The site on this ErfK/YbiS/YcfS/YnhG family protein from Ilyobacter posed a problem of mixed chemistry. Its strands and loops presented hydrophobic side chains among charged and polar groups, so a binder had to cover the former without stranding the latter away from water.

Target sequence: MNMKRISTKLTNKFLLIFFIICSAVYADKKIDLVKVDKSSKKMFLMSGNQVIKIYDISLGIDPIGHKGKSGDNKTPEGIYTLDYKNSQSIYYKSIHISYPNEKDKAAAAQKGWDPGGDITIHGQKKGSLSKEEWTEGCIGVTNEEMDEIWELLQLPVTIIIEPR

The starting design was a helical minibinder of 85 residues: MEGMTVEELRALVKELKEESHESEEIIAVYAIQFYKRKAEEAGSEEERDRAAEEVREIAEEFDLPDLADALDEFIAALRARLARR

In silico complex, binder last:
């Protein structure tokens, strides 16, 4: 496999430096991955290998383990899709996470459980002065952070939620 | 950035599966980005379908059912977005 960065095609050291600087200034920042680390309560917006933004986030009240049913107050873990935006959320704005997926539905059905749903990245509840400390399973940010995420994300985008 | 071929993706997936205790999420990132690029470059639905099948074949070859599911979700979301335009 040849995953090399631009190799020796650019032999002019000054030209290469100029392209790097100009690319950083004029680059279209396409976010292609959102990564959530439940252990650190951080969310990373990624473009390739580059971290573009880092947010401190709130998670479900029960911080350990994958969400298995409605009402368990857990944030899902695994690979999902950010699939649509909702500008009319009671939490200001939200972006939907594709929980439950087919694996989640099957696991819940085997136990006779309702897997729940409506897990989102969202802003602040209307009237609130601050981000929630804990959610019922969603990923909470401030309204200002939500506005920034809204502008940066062109859906669909893969989200990976790392277990705690 | 240069585009990766399906053969390069397969080789990367093979290497990651052999080396890593945490590789499946990383594999999903690379494979879905491969699909996204190919789908954006495609001139037809047939080309997009072939790109999706290439990733599904890799998922089957390396026993990565979570990748196959994540790909299907991504494709569904992309089609829904395009339908709204």
């Amino acid at each position: 496999m040849n995953m090399k960065r631009i190799s020796t095609k650019l032999t002019n050291k000054f030209l290469l430096i100029f392209f790097i600087i100009c690319s950083a200034v004029y680059a279209d920042k396409k976010i292609d991955l959102v990564k959530v680390d439940k252990s650190s309560k951080k969310m990373f917006l990624m473009s390739g290998n580059q971290v573009i933004k880092i947010y401190d986030i709130s998670l479900g009240i029960d911080p350990i383990g994958h969400k298995g049913k409605s009402g368990d107050n857990k944030t899902p873990e695994g690979i999902y899709t950010l699939d649509y935006k909702n500008s009319q959320s009671i939490y200001y704005k939200s972006i939907h996470i594709s929980y439950p997926n087919e694996k989640d539905k099957a696991a819940a059905a085997q136990k006779g459980w309702d897997p729940g749903g409506d897990i989102t990245i969202h802003g602040q509840k209307k009237g609130s002065l601050s981000k929630e400390e804990w959610t019922e399973g969603c990923i909470g940010v401030t309204n200002e952070e939500m506005d920034e995420i809204w502008e940066l994300l062109q859906l669909p985008v893969t989200i990976i939620i790392e277990p705690r | 950035m240069e585009g990766m071929t399906v053969e390069e993706l397969r080789a990367l997936v093979k290497e990651l599966k052999e080396e890593s205790h945490e590789s499946e999420e990383i594999i999903a990132v690379y494979a879905i980005q491969f699909y996204k690029r190919k789908a954006e470059e495609a001139g037809s639905e047939e080309e997009r379908d072939r790109a999706a099948e290439e990733v599904r074949e890799i998922a089957e070859e390396f026993d990565l059912p979570d990748l196959a599911d994540a790909l299907d979700e991504f494709i569904a979301a992309l089609r829904a977005r395009l339908a709204r335009r």

Every structure and effect reported here came from computational prediction of the interface, not from measurement. Each round mutated the best binder so far, called the reference.

## Round 1: Phe74→Val

Phe74, on binder helix 4, rested against target Pro156. With Phe74→Val, predicted binding got far worse, and the starting design remained the reference. The variant could not be placed reliably. A short, β-branched side chain probably could not fill the space left by the ring.

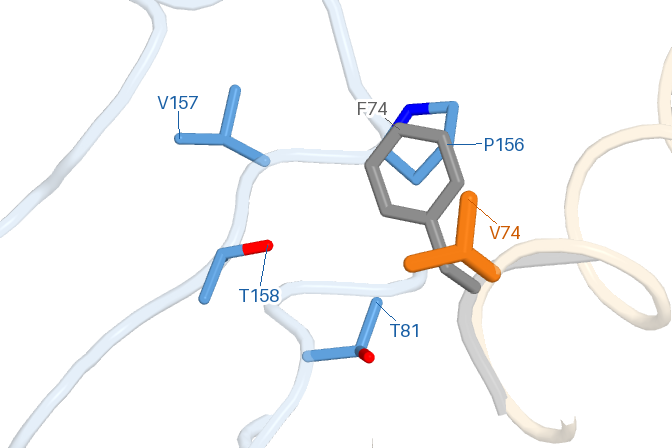
Phe74→Val overlaid on the reference pose, with the old side chain gray, the new one orange, and target Thr81, Pro156, Val157 and Thr158 blue. Dashes in these pictures mark polar contacts in a single prediction; the text follows the consensus of the predictions, so the two can differ.

## Round 2: Arg81→Pro

Arg81, late in helix 4, hydrogen-bonded to the backbone of target Leu155. Computed against the reference, Arg81→Pro was strongly negative for binding and was dropped. No dependable complex emerged. Proline cannot donate that hydrogen bond, and it likely distorted the helix too.

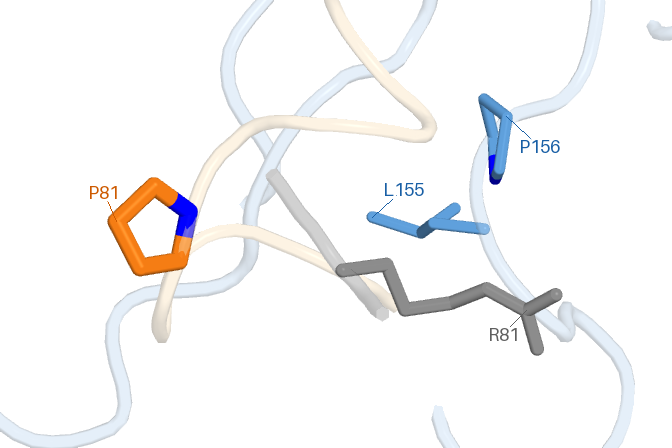
Arg81→Pro overlaid on the reference pose beside target Leu155 and Pro156.

## Round 3: Asp69→Thr/Leu78→Met

On helix 4, Asp69 had no consistent partner, while Leu78 lay against target Pro156. Introduced together, the mutations improved predicted binding, and the variant became the reference. Thr69 now met target Asn101, and Met78 kept the Pro156 contact. Either the added contact or methionine's flexibility may have helped.

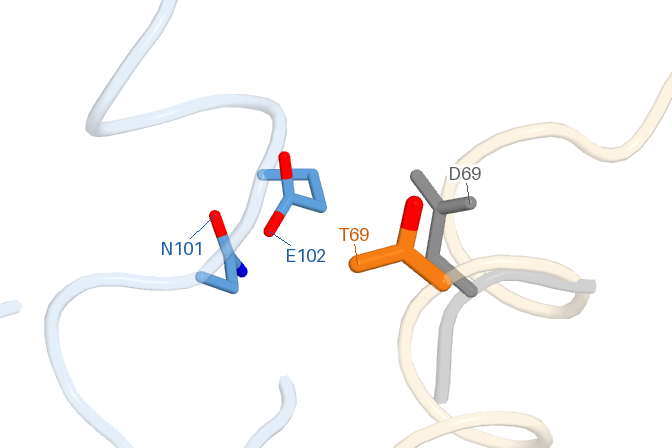
Asp69→Thr with target Asn101 and Glu102.

## Round 4: Val29→Phe/Phe74→Tyr

Val29, on helix 2, touched target Leu33, and Phe74 touched target Pro156 and Val157. When it came to this pair, modelled binding got much worse, and the reference stood. The binder's position became uncertain. Both mutations added bulk, so crowding was plausible, as was a cost for burying the tyrosine hydroxyl.

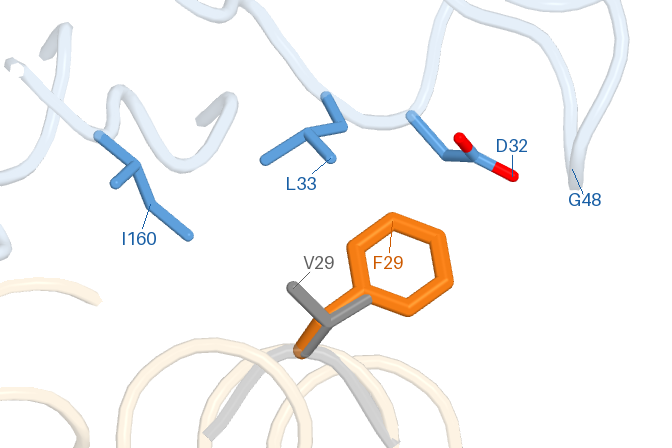
Val29→Phe overlaid on the reference pose near target Asp32, Leu33, Gly48 and Ile160.

## Round 5: Ala77→Val

Ala77, on helix 4, sat against target Asp83 and Pro156. Compared with the reference, the computed outcome was about flat for binding, so alanine stayed. Val77 kept both partners, and binder Arg81 gained packing against target Leu155. The position seemed to accept a little more hydrophobic bulk without rewarding it.

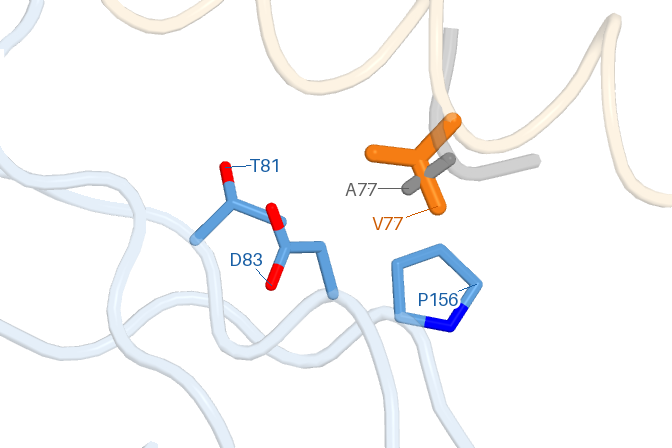
Ala77→Val with target Thr81, Asp83 and Pro156.

## Round 6: Glu73→Ile/Phe74→Trp

Glu73, on helix 4, hydrogen-bonded to target Ser98, while its neighbor Phe74 covered target Pro156 and Val157. In this binder, the pair was a major setback for predicted binding and was discarded. No trustworthy arrangement was found. Isoleucine cannot make the side-chain hydrogen bond and tryptophan may have been too large, but their effects were not separated.

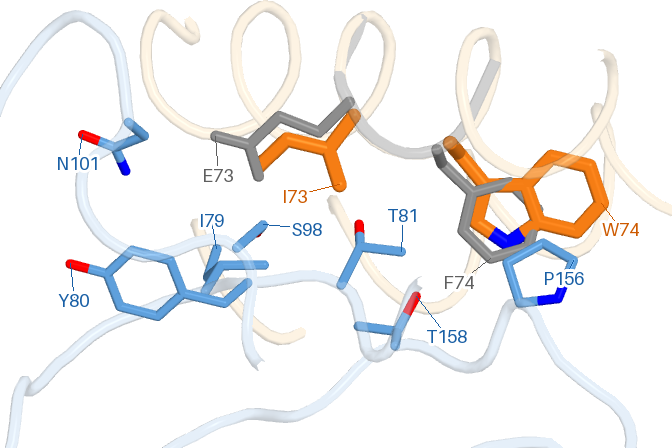
Glu73→Ile/Phe74→Trp overlaid on the reference pose, with target residues including Thr81, Ser98 and Pro156.

## Round 7: Glu25→Pro

Glu25, early in helix 2, lay on target Ile79 and Ile160, close to the like charge of target Glu162. With Glu25→Pro, predicted binding got far better, making this the reference. Pro25 touched both isoleucines. The gain probably came from removing charge repulsion while keeping nonpolar contact, near the start of a helix, where proline is often tolerated.

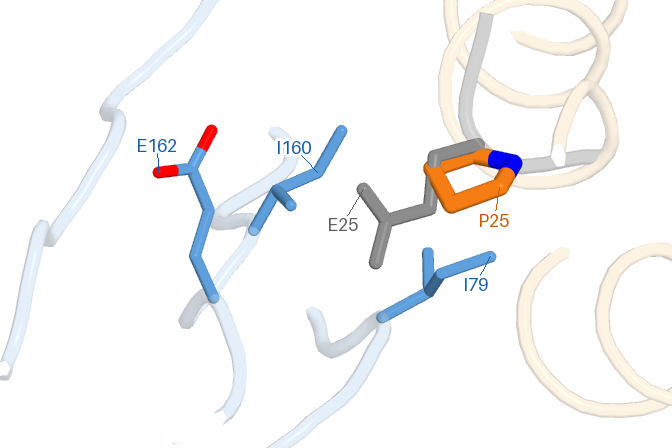
Glu25→Pro with target Ile79, Ile160 and Glu162.

## Round 8: Phe74→Ser

The Phe74 ring still lay across target Pro156 and Val157. Computed against the reference, Phe74→Ser was heavily negative for binding, and phenylalanine stayed. The variant found no convincing placement. As with valine, the likely cause was lost hydrophobic packing, here left to a small polar group.

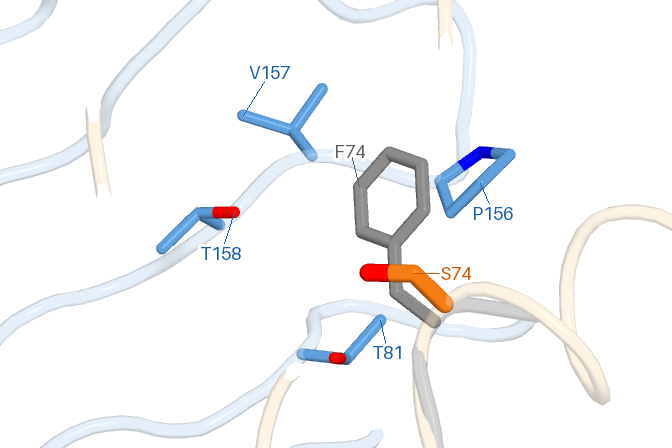
Phe74→Ser overlaid on the reference pose among target Thr81, Pro156, Val157 and Thr158.

## Round 9: Ile32→Leu/Glu73→Asp

Binder Ile32, on helix 2, only grazed target Thr158, while Glu73 hydrogen-bonded to target Ser98 and touched target Asn101. Introduced together, these mutations were an improvement for modelled binding and were carried forward. Leu32 settled against Thr158, and Asp73 touched Ser98 without the hydrogen bond. Binder Lys36 gained a hydrogen bond to the backbone of target Gln154, and Phe74 reached target Thr81. The helices may have seated more closely, though neither mutation could be credited alone.

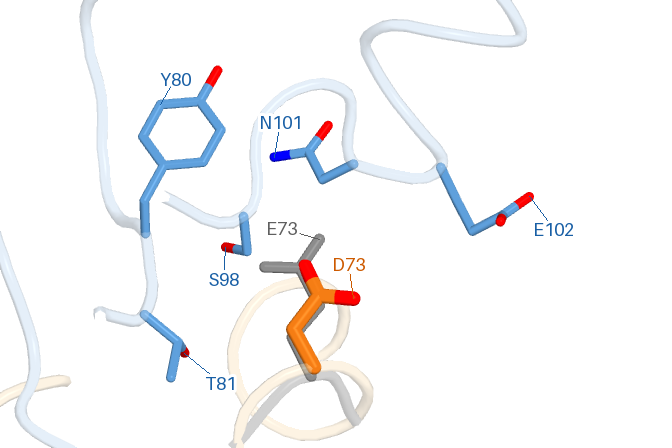
Glu73→Asp with target Tyr80, Thr81, Ser98, Asn101 and Glu102.

## Round 10: Ala77→Glu/Met78→Gly

Ala77 and Met78 both contacted target Pro156, and Ala77 also met target Asp83. For this pair, expected binding got far worse, leaving the reference unchanged. The complex was too uncertain to read. Glutamate may have been repelled by Asp83, while glycine removed a packing side chain and could have loosened helix 4.

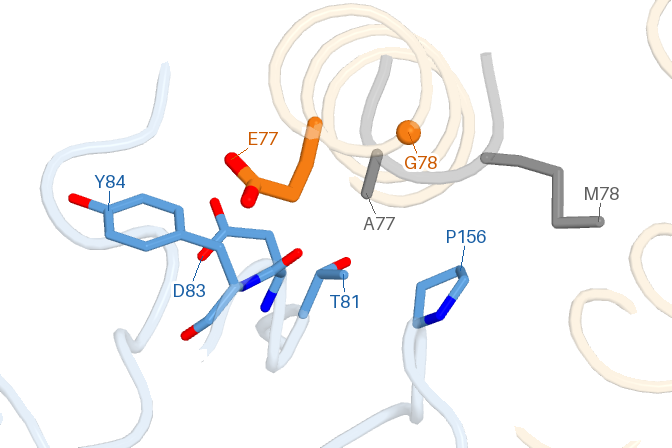
Ala77→Glu/Met78→Gly overlaid on the reference pose near target Thr81, Asp83, Tyr84 and Pro156.

## Round 11: Asp66→Leu

Asp66, on helix 4, formed a salt bridge with target Lys103. Against the reference, the computed outcome was negative for binding, and leucine was rejected. Leu66 leaned on target Ile79, while binder Ala70 lost its contact there. The new packing apparently did not repay the lost charge pair.

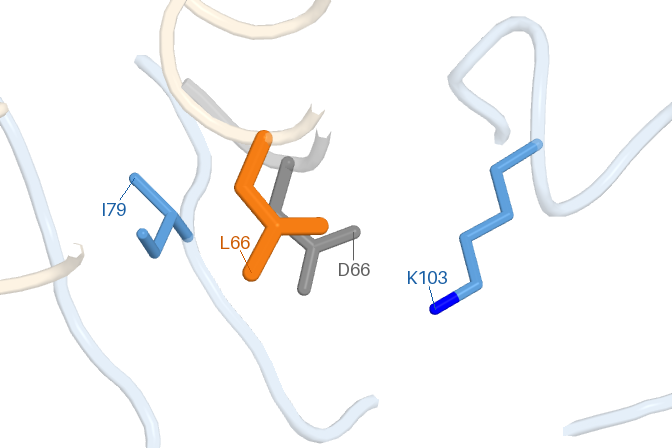
Asp66→Leu with target Ile79 and Lys103.

## Round 12: Gln33→Ile

Binder Gln33, on helix 2, rested against Asp32 in a target strand. Introduced here, isoleucine was a large setback for predicted binding and was not kept. Ile33 still touched Asp32, and binder Val29 gained target Ile160, so the contacts did not explain the loss. A nonpolar branch may have suited this polar spot poorly.

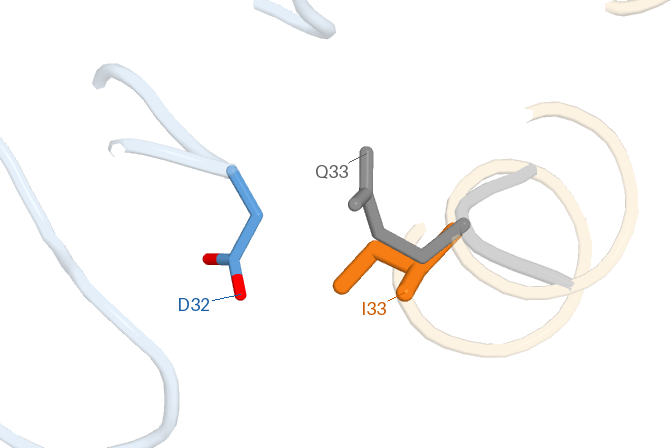
Gln33→Ile with target Asp32.

## Round 13: Gln33→Phe/Arg48→Phe

Gln33 contacted target Asp32, whereas Arg48, on binder helix 3, had no lasting target contact. With phenylalanine at both positions, modelled binding got much worse, and the reference held. No reliable pose resulted. Another hydrophobe at position 33 may have been responsible, but an effect of Phe48 on the binder's fold could not be excluded.

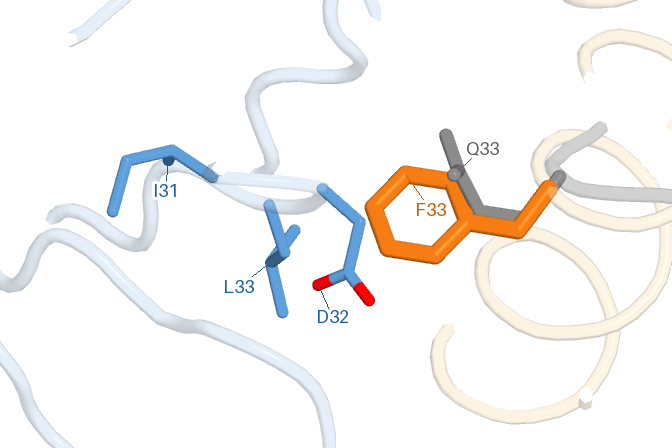
Gln33→Phe overlaid on the reference pose beside target Ile31, Asp32 and Leu33.

## Round 14: Asp66→Ser

Asp66 remained paired with target Lys103. Computed against the reference, Asp66→Ser was negative for binding, so aspartate stayed. Ser66 merely brushed target Ile79. Since a polar and a hydrophobic replacement had both fallen short, the negative charge was probably what mattered.

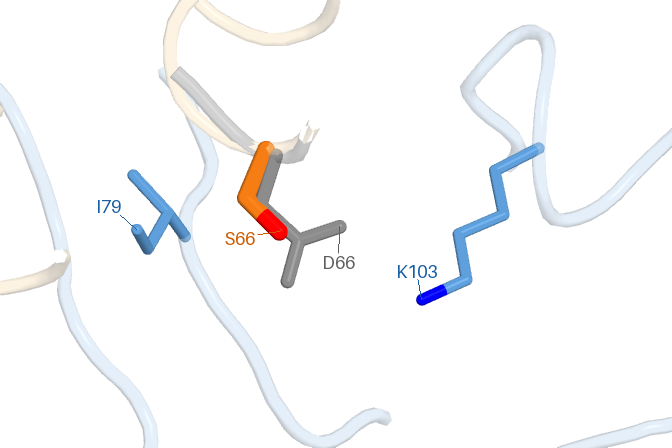
Asp66→Ser with target Ile79 and Lys103.

## Round 15: Gln33→Asn

In the reference, Gln33 touched target Asp32 but lacked the backbone hydrogen bond it had made in the starting design. Placed in this binder, asparagine improved predicted binding and gave a new reference. Asn33 hydrogen-bonded to the Asp32 backbone, and binder Val29 reached target Ile160. That packing had also appeared with Ile33, so the shorter amide's hydrogen bond was the likelier explanation.

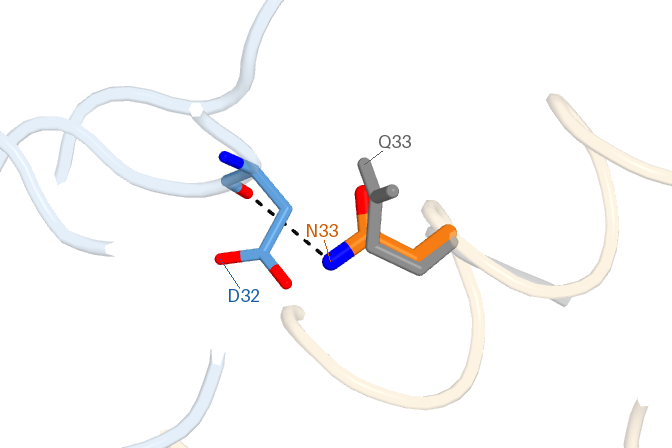
Gln33→Asn with target Asp32.

## Round 16: Phe74→Leu/Met78→Glu

Phe74 spanned target Thr81, Pro156 and Val157, with Met78 also on Pro156. When it came to these mutations, predicted binding got far worse, and neither was kept. Leu74 and Glu78 each touched only Pro156. Binder Asp73 gained a hydrogen bond to target Ser98, but Pro25 and Val29 lost target Ile160, and Leu32 lost target Thr158. A smaller hydrophobe and a new charge on helix 4 may together have unseated helix 2.

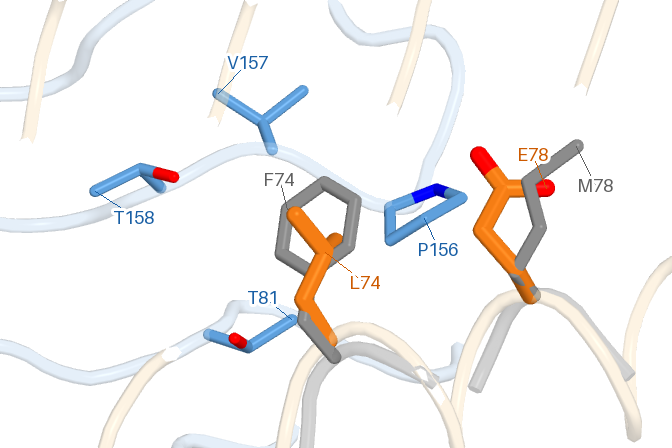
Phe74→Leu/Met78→Glu with target Thr81, Pro156, Val157 and Thr158.

## The final reference

The round 15 variant ranked best, with predicted binding far better than the start. It carried Glu25→Pro/Ile32→Leu/Gln33→Asn/Asp69→Thr/Glu73→Asp/Leu78→Met, and helices 2 and 4 formed its confidently modelled interface.

Final sequence: MEGMTVEELRALVKELKEESHESEPIIAVYALNFYKRKAEEAGSEEERDRAAEEVREIAEEFDLPDLATALDDFIAAMRARLARR

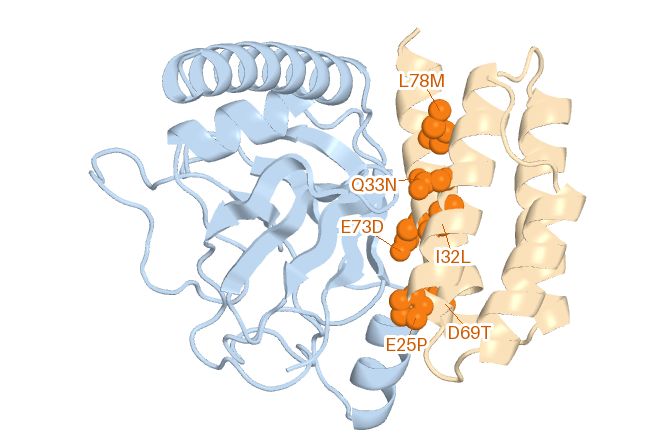
The final complex, with the target pale blue, the binder pale orange, and side chains that differ from the start as orange spheres.

## What the predictions favored

On helix 4, the predictions favored a hydrophobic cluster around target Pro156: phenylalanine at binder position 74, alanine or valine at 77, and methionine or leucine at 78. Polar residues accompanied it, with Asp66 pairing with target Lys103, Thr69 and Asp73 meeting target Asn101 and Ser98, and Arg81 bonding to the backbone of target Leu155.

On helix 2, they favored nonpolar Pro25, Ala28, Val29 and Leu32 over target Leu33, Ile79, Thr158 and Ile160. Hydrogen bonds to the target backbone completed this face, from the short amide of Asn33 to target Asp32 and from Lys36 to target Gln154 and Pro156.

Single mutations argued against an acid at binder position 25, a branched hydrophobe at 33, losing the charge at 66, shrinking 74, and proline at 81. Larger rings at 74, an aromatic at 29, acids at 77 or 78, and glycine at 78 also looked best avoided, although that evidence came only from paired mutations.